# Lecture notes: redesigning a minibinder against a putative pre-16S rRNA nuclease

The target is a putative pre-16S rRNA nuclease from Bacteria.

Target sequence: MSKILAIDYGKKRCGFAISDEDQLIAFPLETIDNEEIYLYIKNIIKEEDIEKFVVGLPKNNINSLFNIEKEIKLFIKKIKQEYPFLSIFRVDERYTSSLAKLTIAKSDLKKTKRENKKLIDKISATIILQSFLKKLL

Starting binder: MRASELLEELYEAFKRFQARAARQYRRYKRAKKEGRTAAARRLYRRIKEEYAEQSERAIDQLIAFLFDPEGFRRKPLRPGETLEDYLRRVRR

Modelled complex:
Amino acid sequence: MSKILAIDYGKKRCGFAISDEDQLIAFPLETIDNEEIYLYIKNIIKEEDIEKFVVGLPKNNINSLFNIEKEIKLFIKKIKQEYPFLSIFRVDERYTSSLAKLTIAKSDLKKTKRENKKLIDKISATIILQSFLKKLL
Amino acid sequence: MRASELLEELYEAFKRFQARAARQYRRYKRAKKEGRTAAARRLYRRIKEEYAEQSERAIDQLIAFLFDPEGFRRKPLRPGETLEDYLRRVRR
């Protein structure tokens, strides 16, 4: 079997996760600046056997949701055009992004806020992929 | 403990659960390759059950921490408590 790639799409940064070839385990990959995601995806698809691409739904804020969802739909169109062999799926993971936003303002974190946001984005992508893998059974 | 250190500790615990699952996955692949069908099915089910439960617990702790790091230290997730119930308990 082939692997599954997942993205938690954000306006500034995108978190990525990948499965094993038997689609049992989700692993965190990287957090990538939005402007670099197409090159990153190209490199992964070149090096890994990917058959499915899972894209998270934006959560919980109608005004933000509307704007970023348009961006996600355009992203999906470009991915389908470039990689017509990929099956693309959407997954709703309801708490991850909302909670990350709430936490950042309260944080006394020693690492830069950017590094902590990157970690959260990788975790979010992994959760999205885990949710999808559970549905395959 | 500082919030950043607790975040890293929770993430490393999450990674340790994934590493355990990866080791069980290699055993599963070996059993499959060797034609040990019953053993492979038992390992597959064990991986799904153990990985899902332990990963969800670690992830729920990360989310609960990210919601309120200082509150999490005083009121951590209880054994068996869902994230939704936790958020209701600590918000009110």
């Amino acid at each position: 079997m082939s692997k599954i790639l997942a993205i938690d799409y954000g306006k500034k940064r995108c978190g990525f996760a990948i499965s094993d070839e038997d689609q049992l385990i989700a692993f965190p990959l990287e957090t990538i600046d939005n402007e670099e995601i197409y090159l990153y995806i190209k490199n992964i698809i070149k090096e890994e056997d990917i058959e499915k691409f899972v894209v998270g739904l934006p959560k919980n804020n109608i005004n933000s949701l509307f704007n970023i969802e348009k961006e996600i739909k355009l992203f999906i169109k470009k991915i389908k055009q470039e990689y017509p062999f990929l099956s693309i799926f959407r997954v709703d993971e309801r708490y991850t992004s909302s909670l990350a936003k709430l936490t950042i303002a309260k944080s006394d974190l020693k690492k830069t806020k950017r590094e902590n946001k990157k970690l959260i984005d990788k975790i979010s992508a992994t959760i999205i992929l885990q949710s999808f893998l559970k549905k395959l059974l | 403990m500082r919030a950043s250190e607790l975040l890293e500790e929770l993430y490393e615990a999450f990674k340790r659960f994934q590493a355990r699952a990866a080791r069980q996955y290699r055993r599963y692949k070996r059993a499959k390759k060797e034609g040990r069908t019953a053993a492979a099915r038992r390992l597959y089910r064990r991986i799904k059950e153990e990985y899902a439960e332990q990963s969800e617990r670690a992830i729920d702790q990360l989310i609960a921490f990210l919601f309120d790091p200082e509150g999490f230290r005083r009121k951590p997730l209880r054994p068996g408590e869902t994230l939704e119930d936790y958020l209701r308990r600590v918000r009110r």

Nobody measured binding here; the structures and the effects of every mutation are the output of a structure prediction model.

## 1. A22K and L62S

Together, A22K and L62S are predicted to weaken binding. The parent (the best design so far, here the starting binder) was kept.

Both positions are on the binder, A22 in helix 1 and L62 in helix 2. In the parent, A22 rested against the target's F27, and L62 packed against the target's I123. With K22 and S62 in place, the model no longer settled on a placement it trusted, so there are no new contacts to compare. A likely reason is that both mutations put polar groups where small or greasy side chains had faced hydrophobic target residues. The two were made together, so the loss can't be assigned to either one.

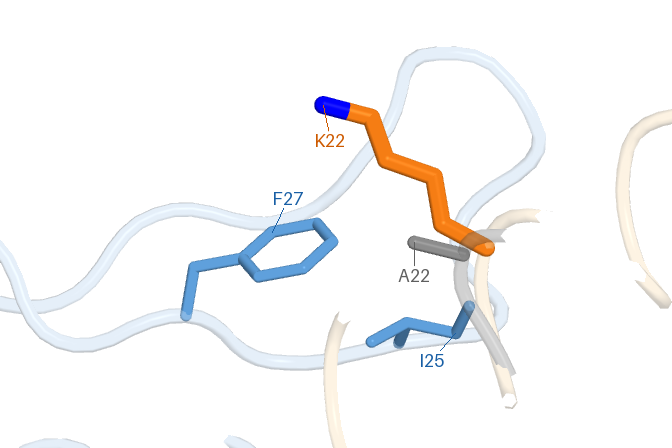
Close-up of A22K, with the old side chain in gray, the new one in orange and target residues I25 and F27 in blue. In every panel, a dashed line is a polar contact in that particular model; the discussion ignores those that don't recur across predictions.

## 2. E8K and L66R

So here's the deal with the E8K and L66R variant: it is predicted to bind the target worse, and the parent stayed in place.

E8, in helix 1 of the binder, had no steady contact with the target. L66, near the end of helix 2, did more: its side chain packed on the target's T103 and I120, and its backbone hydrogen-bonded to T103. The model gave no dependable pose for the variant, so the fate of those contacts is unknown. R66 swaps a greasy side chain for a charged one beside I120, which plausibly hurt, but E8K also reversed a charge, and this variant can't separate the two.

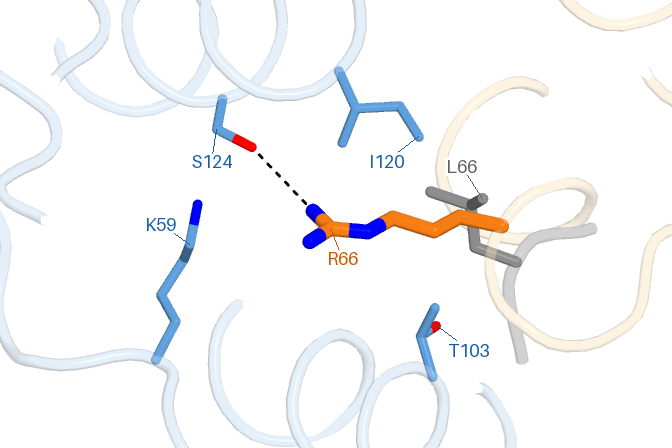
Close-up of L66R, with target residues K59, T103, I120 and S124.

## 3. Y25R

Grafting Y25R onto the parent is predicted to leave its grip on the target about the same. With no gain, the parent was kept.

Y25 sits in helix 1, facing an acidic stretch of the target. It hydrogen-bonded to D20 and D22 and packed on D20, D22, L24 and I25. R25 kept the packing on D20, D22 and L24, and formed salt bridges with both aspartates. The binder also shifted: K29 gained a salt bridge with D22 and I47 gained packing on L24, while Y11 lost I123, Q18 lost its hydrogen bond to the backbone of A26, and A22 lost F27. A positive charge suits two aspartates, and that probably offset what the tyrosine had supplied.

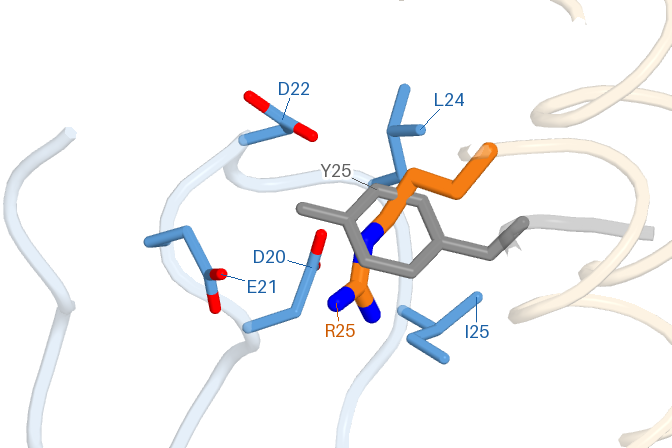
Close-up of Y25R, with target residues D20, E21, D22, L24 and I25.

## 4. I47Q

I47Q is predicted to weaken binding, so the parent was retained.

I47 is in helix 2 of the binder, where it packed on the target's I25. For Q47 the model offered no pose it was sure of, so we can't say what the glutamine would touch. This was a single mutation, so the predicted loss belongs to it alone. The probable reason is polarity: glutamine is about as long as many greasy side chains, but its amide is a poor partner for an isoleucine.

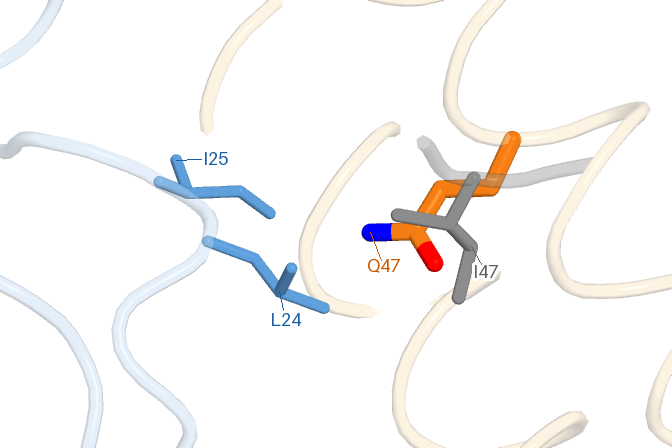
Close-up of I47Q, with target residues L24 and I25.

## 5. R27A and I63A

So here's the deal with the R27A and I63A variant: it is predicted to bind the target about the same. The parent was not replaced.

R27, in helix 1, had no steady contact with the target, and neither did A27. I63, in helix 2, had packed on the target's L99. After the change, A63 made only faint contact with K101 and A105. The pose shifted as well, with I59 gaining packing on S98 and E56 losing its salt bridge with K134. The smaller side chain gave up a greasy contact without a predicted penalty, and the contacts don't fully explain why.

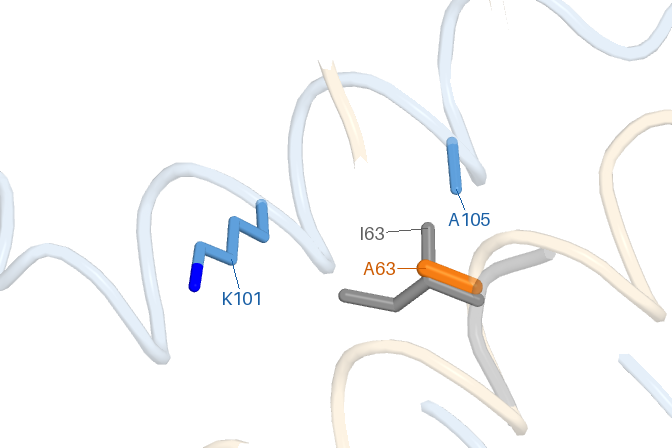
Close-up of I63A, with the old binder laid onto the new pose and target residues K101 and A105.

## 6. F14M and I47L

Grafting F14M and I47L onto the parent is predicted to improve its grip on the target. This variant became the new parent.

F14 is in helix 1 and had packed on the target's T126; M14 packed on P28 instead. At position 47, in helix 2, isoleucine had packed on I25, while L47 touched L24 and I25 only lightly. Elsewhere, E56 gained packing on Q130 and K134, and I59 gained packing on T126. In exchange, L7 lost N116, K48 lost L137 and Y51 lost I25. Both new side chains remain hydrophobic, which probably suits these surfaces, but the variant doesn't show how much either mutation contributed.

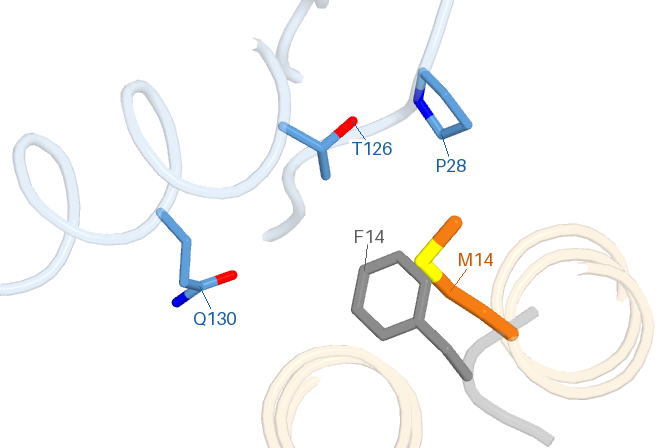
Close-up of F14M, with target residues P28, T126 and Q130.

## 7. A52F and I59T

On the new parent, A52F and I59T are together predicted to weaken binding. The parent was unchanged.

Both residues are in helix 2. A52 had only light contact with the target's L24 and I25, whereas F52 packed on K134. I59 had packed on T126 and Q130, and T59 kept no more than faint contact with I127 and Q130. Y11 and M14 both lost their packing on P28, and E56 lost Q130. Threonine is smaller and more polar than isoleucine, which may explain the weaker contacts at 59. The phenylalanine gained a contact of its own, yet its share of the result remains unknown.

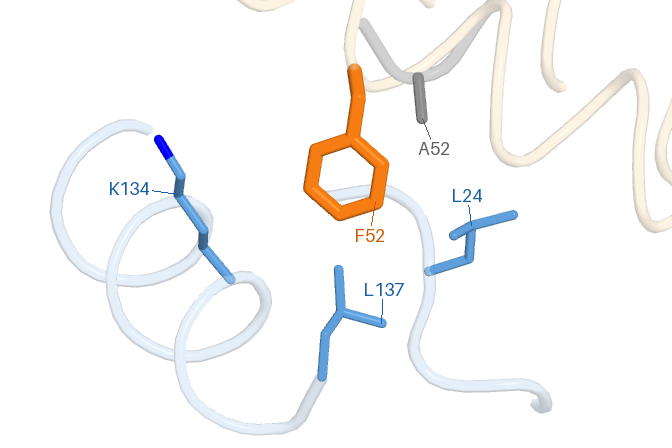
Close-up of A52F, with the old binder laid onto the new pose and target residues L24, K134 and L137.

## 8. I59T and R73L

So here's the deal with the I59T and R73L variant: it is predicted to bind the target far worse. The parent carried on.

I59 is the helix 2 residue just discussed, packed on T126 and Q130 of the target. R73, in helix 3, had no steady target contact. The model found no placement it could stand behind for this variant, so its contacts can't be read. Losing greasy bulk at 59 is again a plausible factor. Both variants with T59 were predicted to be worse, but each carried a second mutation, so the case against threonine is suggestive rather than settled.

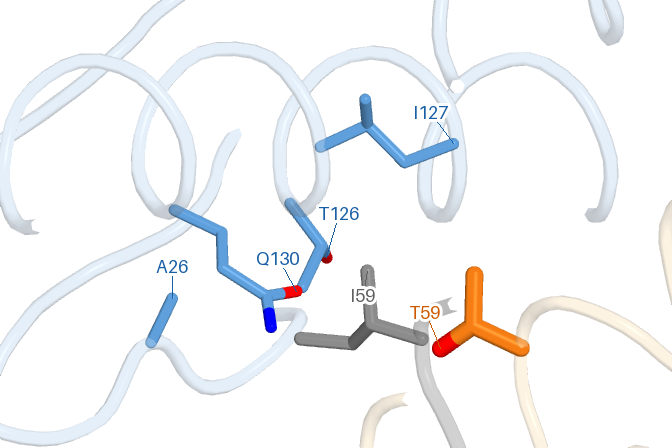
Close-up of I59T, with target residues A26, T126, I127 and Q130.

## 9. I63A

Grafting I63A onto the parent is predicted to improve its grip on the target by a large margin. It became the new parent.

In this parent, I63 packed on the target's L99 and I127. A63 kept I127 and picked up Y95 in place of L99. Other residues gained contacts too: L7 with I120, Y44 with D22, and A52 with L24. One reading is that a smaller side chain here lets the neighboring residues sit closer to the target. The same mutation made little predicted difference earlier, but there it came with R27A and without M14 and L47, so the two results aren't a clean comparison.

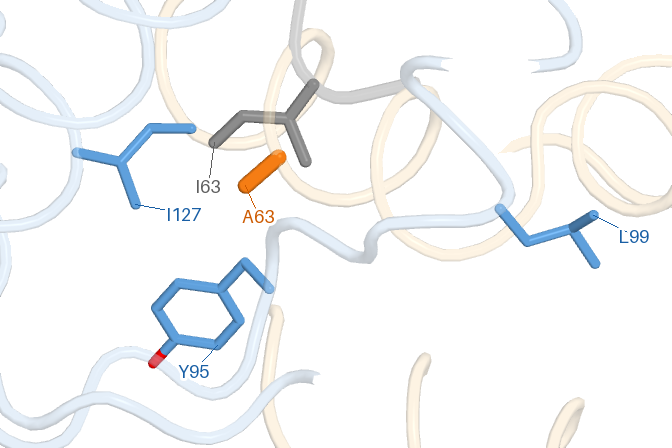
Close-up of I63A, with target residues Y95, L99 and I127.

## 10. E56D and L62F

E56D and L62F are together predicted to weaken binding severely. The parent was kept.

Both positions are in helix 2. E56 had packed on the target's Q130 and K134 and formed a salt bridge with K134. D56 kept the salt bridge and the K134 packing but lost Q130, as might be expected of a shorter acid. L62 had packed on I123, and F62 reached I123, T126 and I127. The pose shifted: Y51 gained L24, while M14 lost P28, Y44 lost D22 and A52 lost L24. More contact at 62 did not mean better predicted binding, and the contact changes don't explain so large a drop.

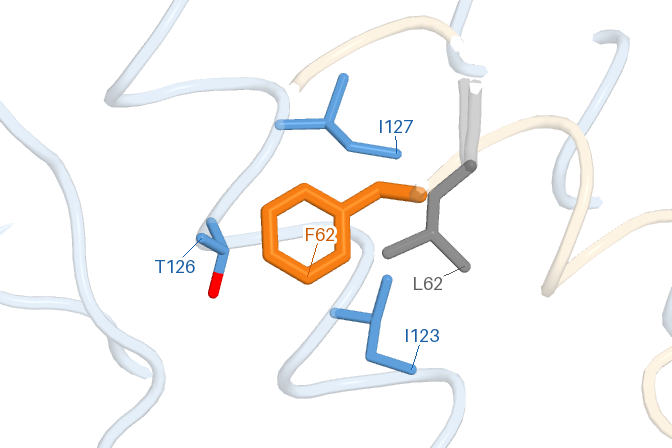
Close-up of L62F, with target residues I123, T126 and I127.

## 11. A63L

So here's the deal with the A63L variant: it is predicted to bind the target far worse. The parent held its place.

A63, in helix 2, had packed on the target's Y95 and I127. L63 kept I127 but exchanged Y95 for T96. The binder shifted, and Y51 gained packing on I25 plus hydrogen bonds to Q130 and to the backbone of A26. Meanwhile L7 lost I120, M14 lost P28 and Y44 lost D22. Leucine is greasy, so polarity isn't the issue. Size probably is, since a bulky side chain at 63 coincided with the loss of contacts at other positions.

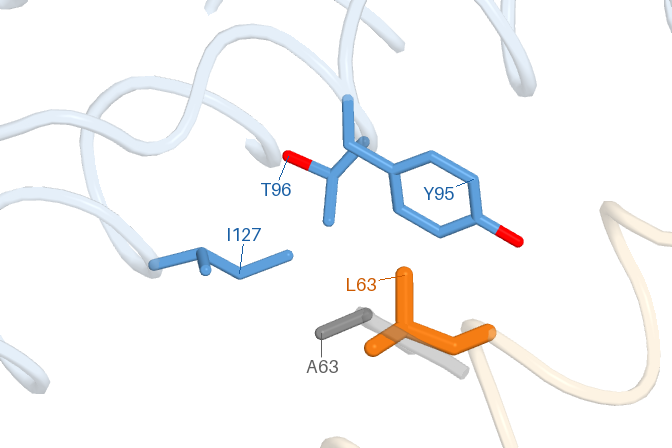
Close-up of A63L, with target residues Y95, T96 and I127.

## 12. A3L and Y28E

Grafting A3L and Y28E onto the parent is predicted to loosen its grip on the target considerably. The parent stayed.

Both residues are in helix 1. A3 lightly touched the target's I104 and S107, while Y28 packed on D22 and hydrogen-bonded to it. The model reached no trustworthy pose for the variant. Glutamate lacks tyrosine's aromatic ring and brings a negative charge toward an aspartate, so Y28E is a reasonable suspect. A3L came along with it, though, and its effect can't be separated.

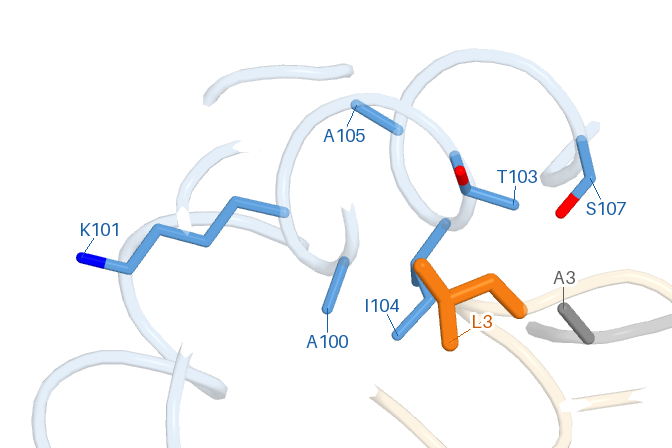
Close-up of A3L, with the variant laid onto the earlier design's pose and target residues A100, K101, T103, I104, A105 and S107.

## 13. L7Q and E8R

L7Q and E8R are together predicted to weaken binding by a wide margin, so the parent was retained.

These neighbors sit in helix 1. L7 packed on the target's I104, L119 and I120, a thoroughly greasy setting. E8 formed a salt bridge with K111, although it also lay near the like-charged D108. No reliable pose came out for the variant. Q7 would put a polar group among hydrophobic residues, and R8 would face K111 with a matching charge. Either could plausibly do harm, and nothing here tells them apart.

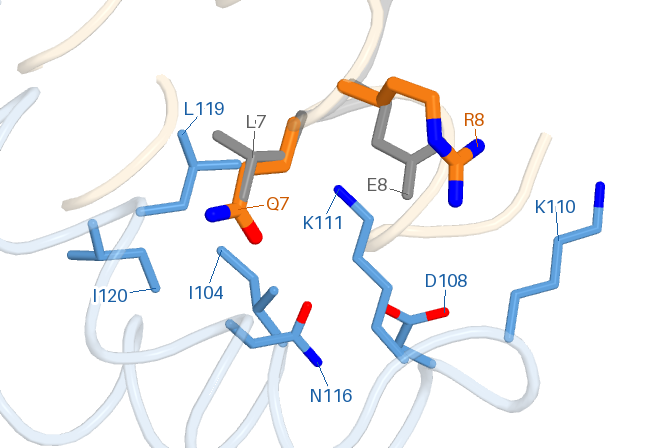
Close-up of L7Q and E8R, with the variant laid onto the earlier design's pose and target residues I104, D108, K110, K111, N116, L119 and I120.

## 14. Y28K

So here's the deal with the Y28K variant: it is predicted to bind the target far worse. The parent was not displaced.

Y28, in helix 1, packed on the target's D22 and hydrogen-bonded to it. Again the model gave no pose worth reading contacts from. Lysine's positive charge ought to suit an aspartate, so charge alone can't account for this result. What K28 and the earlier E28 share is the loss of the aromatic ring, which may be what matters here.

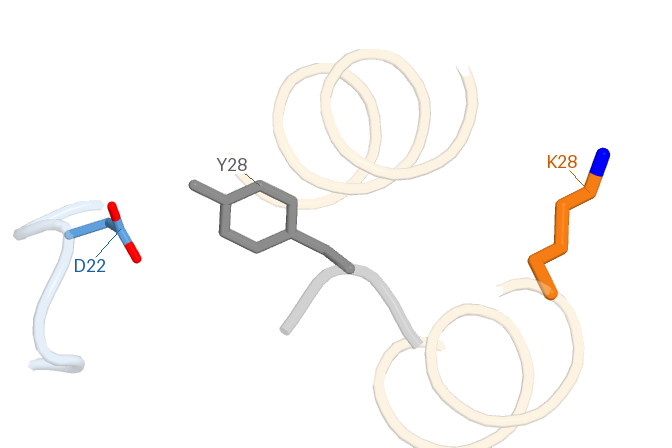
Close-up of Y28K, with the variant laid onto the earlier design's pose and target residue D22.

## 15. A3Q and L62I

Grafting A3Q and L62I onto the parent is predicted to loosen its grip on the target. The parent remained.

At position 3, in helix 1, the alanine's faint contact with I104 and S107 became an equally faint one with T103, I104 and S107. At position 62, in helix 2, isoleucine packed on I123 just as leucine had. The one listed loss was elsewhere, where L66 no longer packed on I120. These contacts offer little explanation, and the two mutations can't be separated.

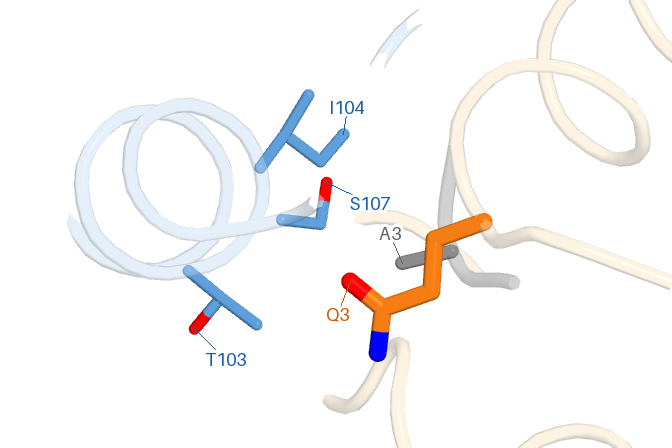
Close-up of A3Q, with target residues T103, I104 and S107.

## 16. L47N

L47N is predicted to weaken binding strongly, and the parent was kept.

L47, in helix 2, packed on the target's L24. N47 had no steady contact with the target at all. Y25 also changed partners, losing its packing on D20 and its hydrogen bond to D22 while gaining one to E21, and K29 lost its salt bridge with E21. Asparagine is short and polar, a probable mismatch for L24, and the earlier glutamine at this position pointed the same way.

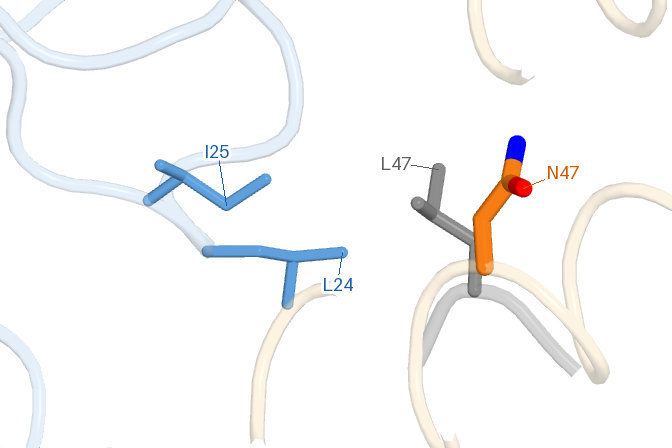
Close-up of L47N, with target residues L24 and I25.

## The best design

The overall best is the variant from section 9. It carries F14M, I47L and I63A, and is predicted to bind far better than the starting binder.

Final binder: MRASELLEELYEAMKRFQARAARQYRRYKRAKKEGRTAAARRLYRRLKEEYAEQSERAIDQLAAFLFDPEGFRRKPLRPGETLEDYLRRVRR

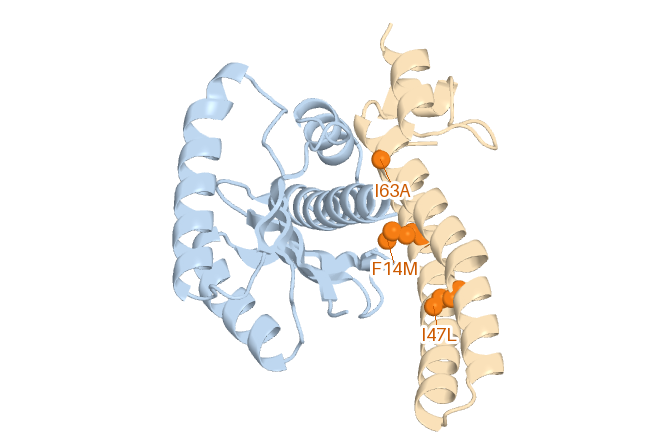
The whole final complex, with the target in pale blue, the binder in pale orange and the side chains that differ from the start as orange spheres.

## What this target wants from a binder

The predictions favor a greasy helix 1 and helix 2 with well-placed polar contacts at the edges. Position 47 should be hydrophobic, facing L24: leucine sits in the best design, and both polar replacements tested alone were predicted to be worse. Position 63 favors a small side chain beside Y95 and I127, since alanine outdid both isoleucine and leucine in the later background.

Near the acidic D20 to D22 stretch, Y28 seems to need its aromatic ring, as neither charge did well in its place. Y25 looks more flexible, because arginine was predicted to do about as well in the starting design.

Other lessons are less certain because the mutations came in pairs. Keeping leucine at 7, 62 and 66 and isoleucine at 59 looks prudent, as does methionine at 14, facing P28. Keeping glutamate at 8, near K111, and at 56, near K134, also fits the predictions. Above all, they warn against polar groups in the greasy patches and extra bulk at 63.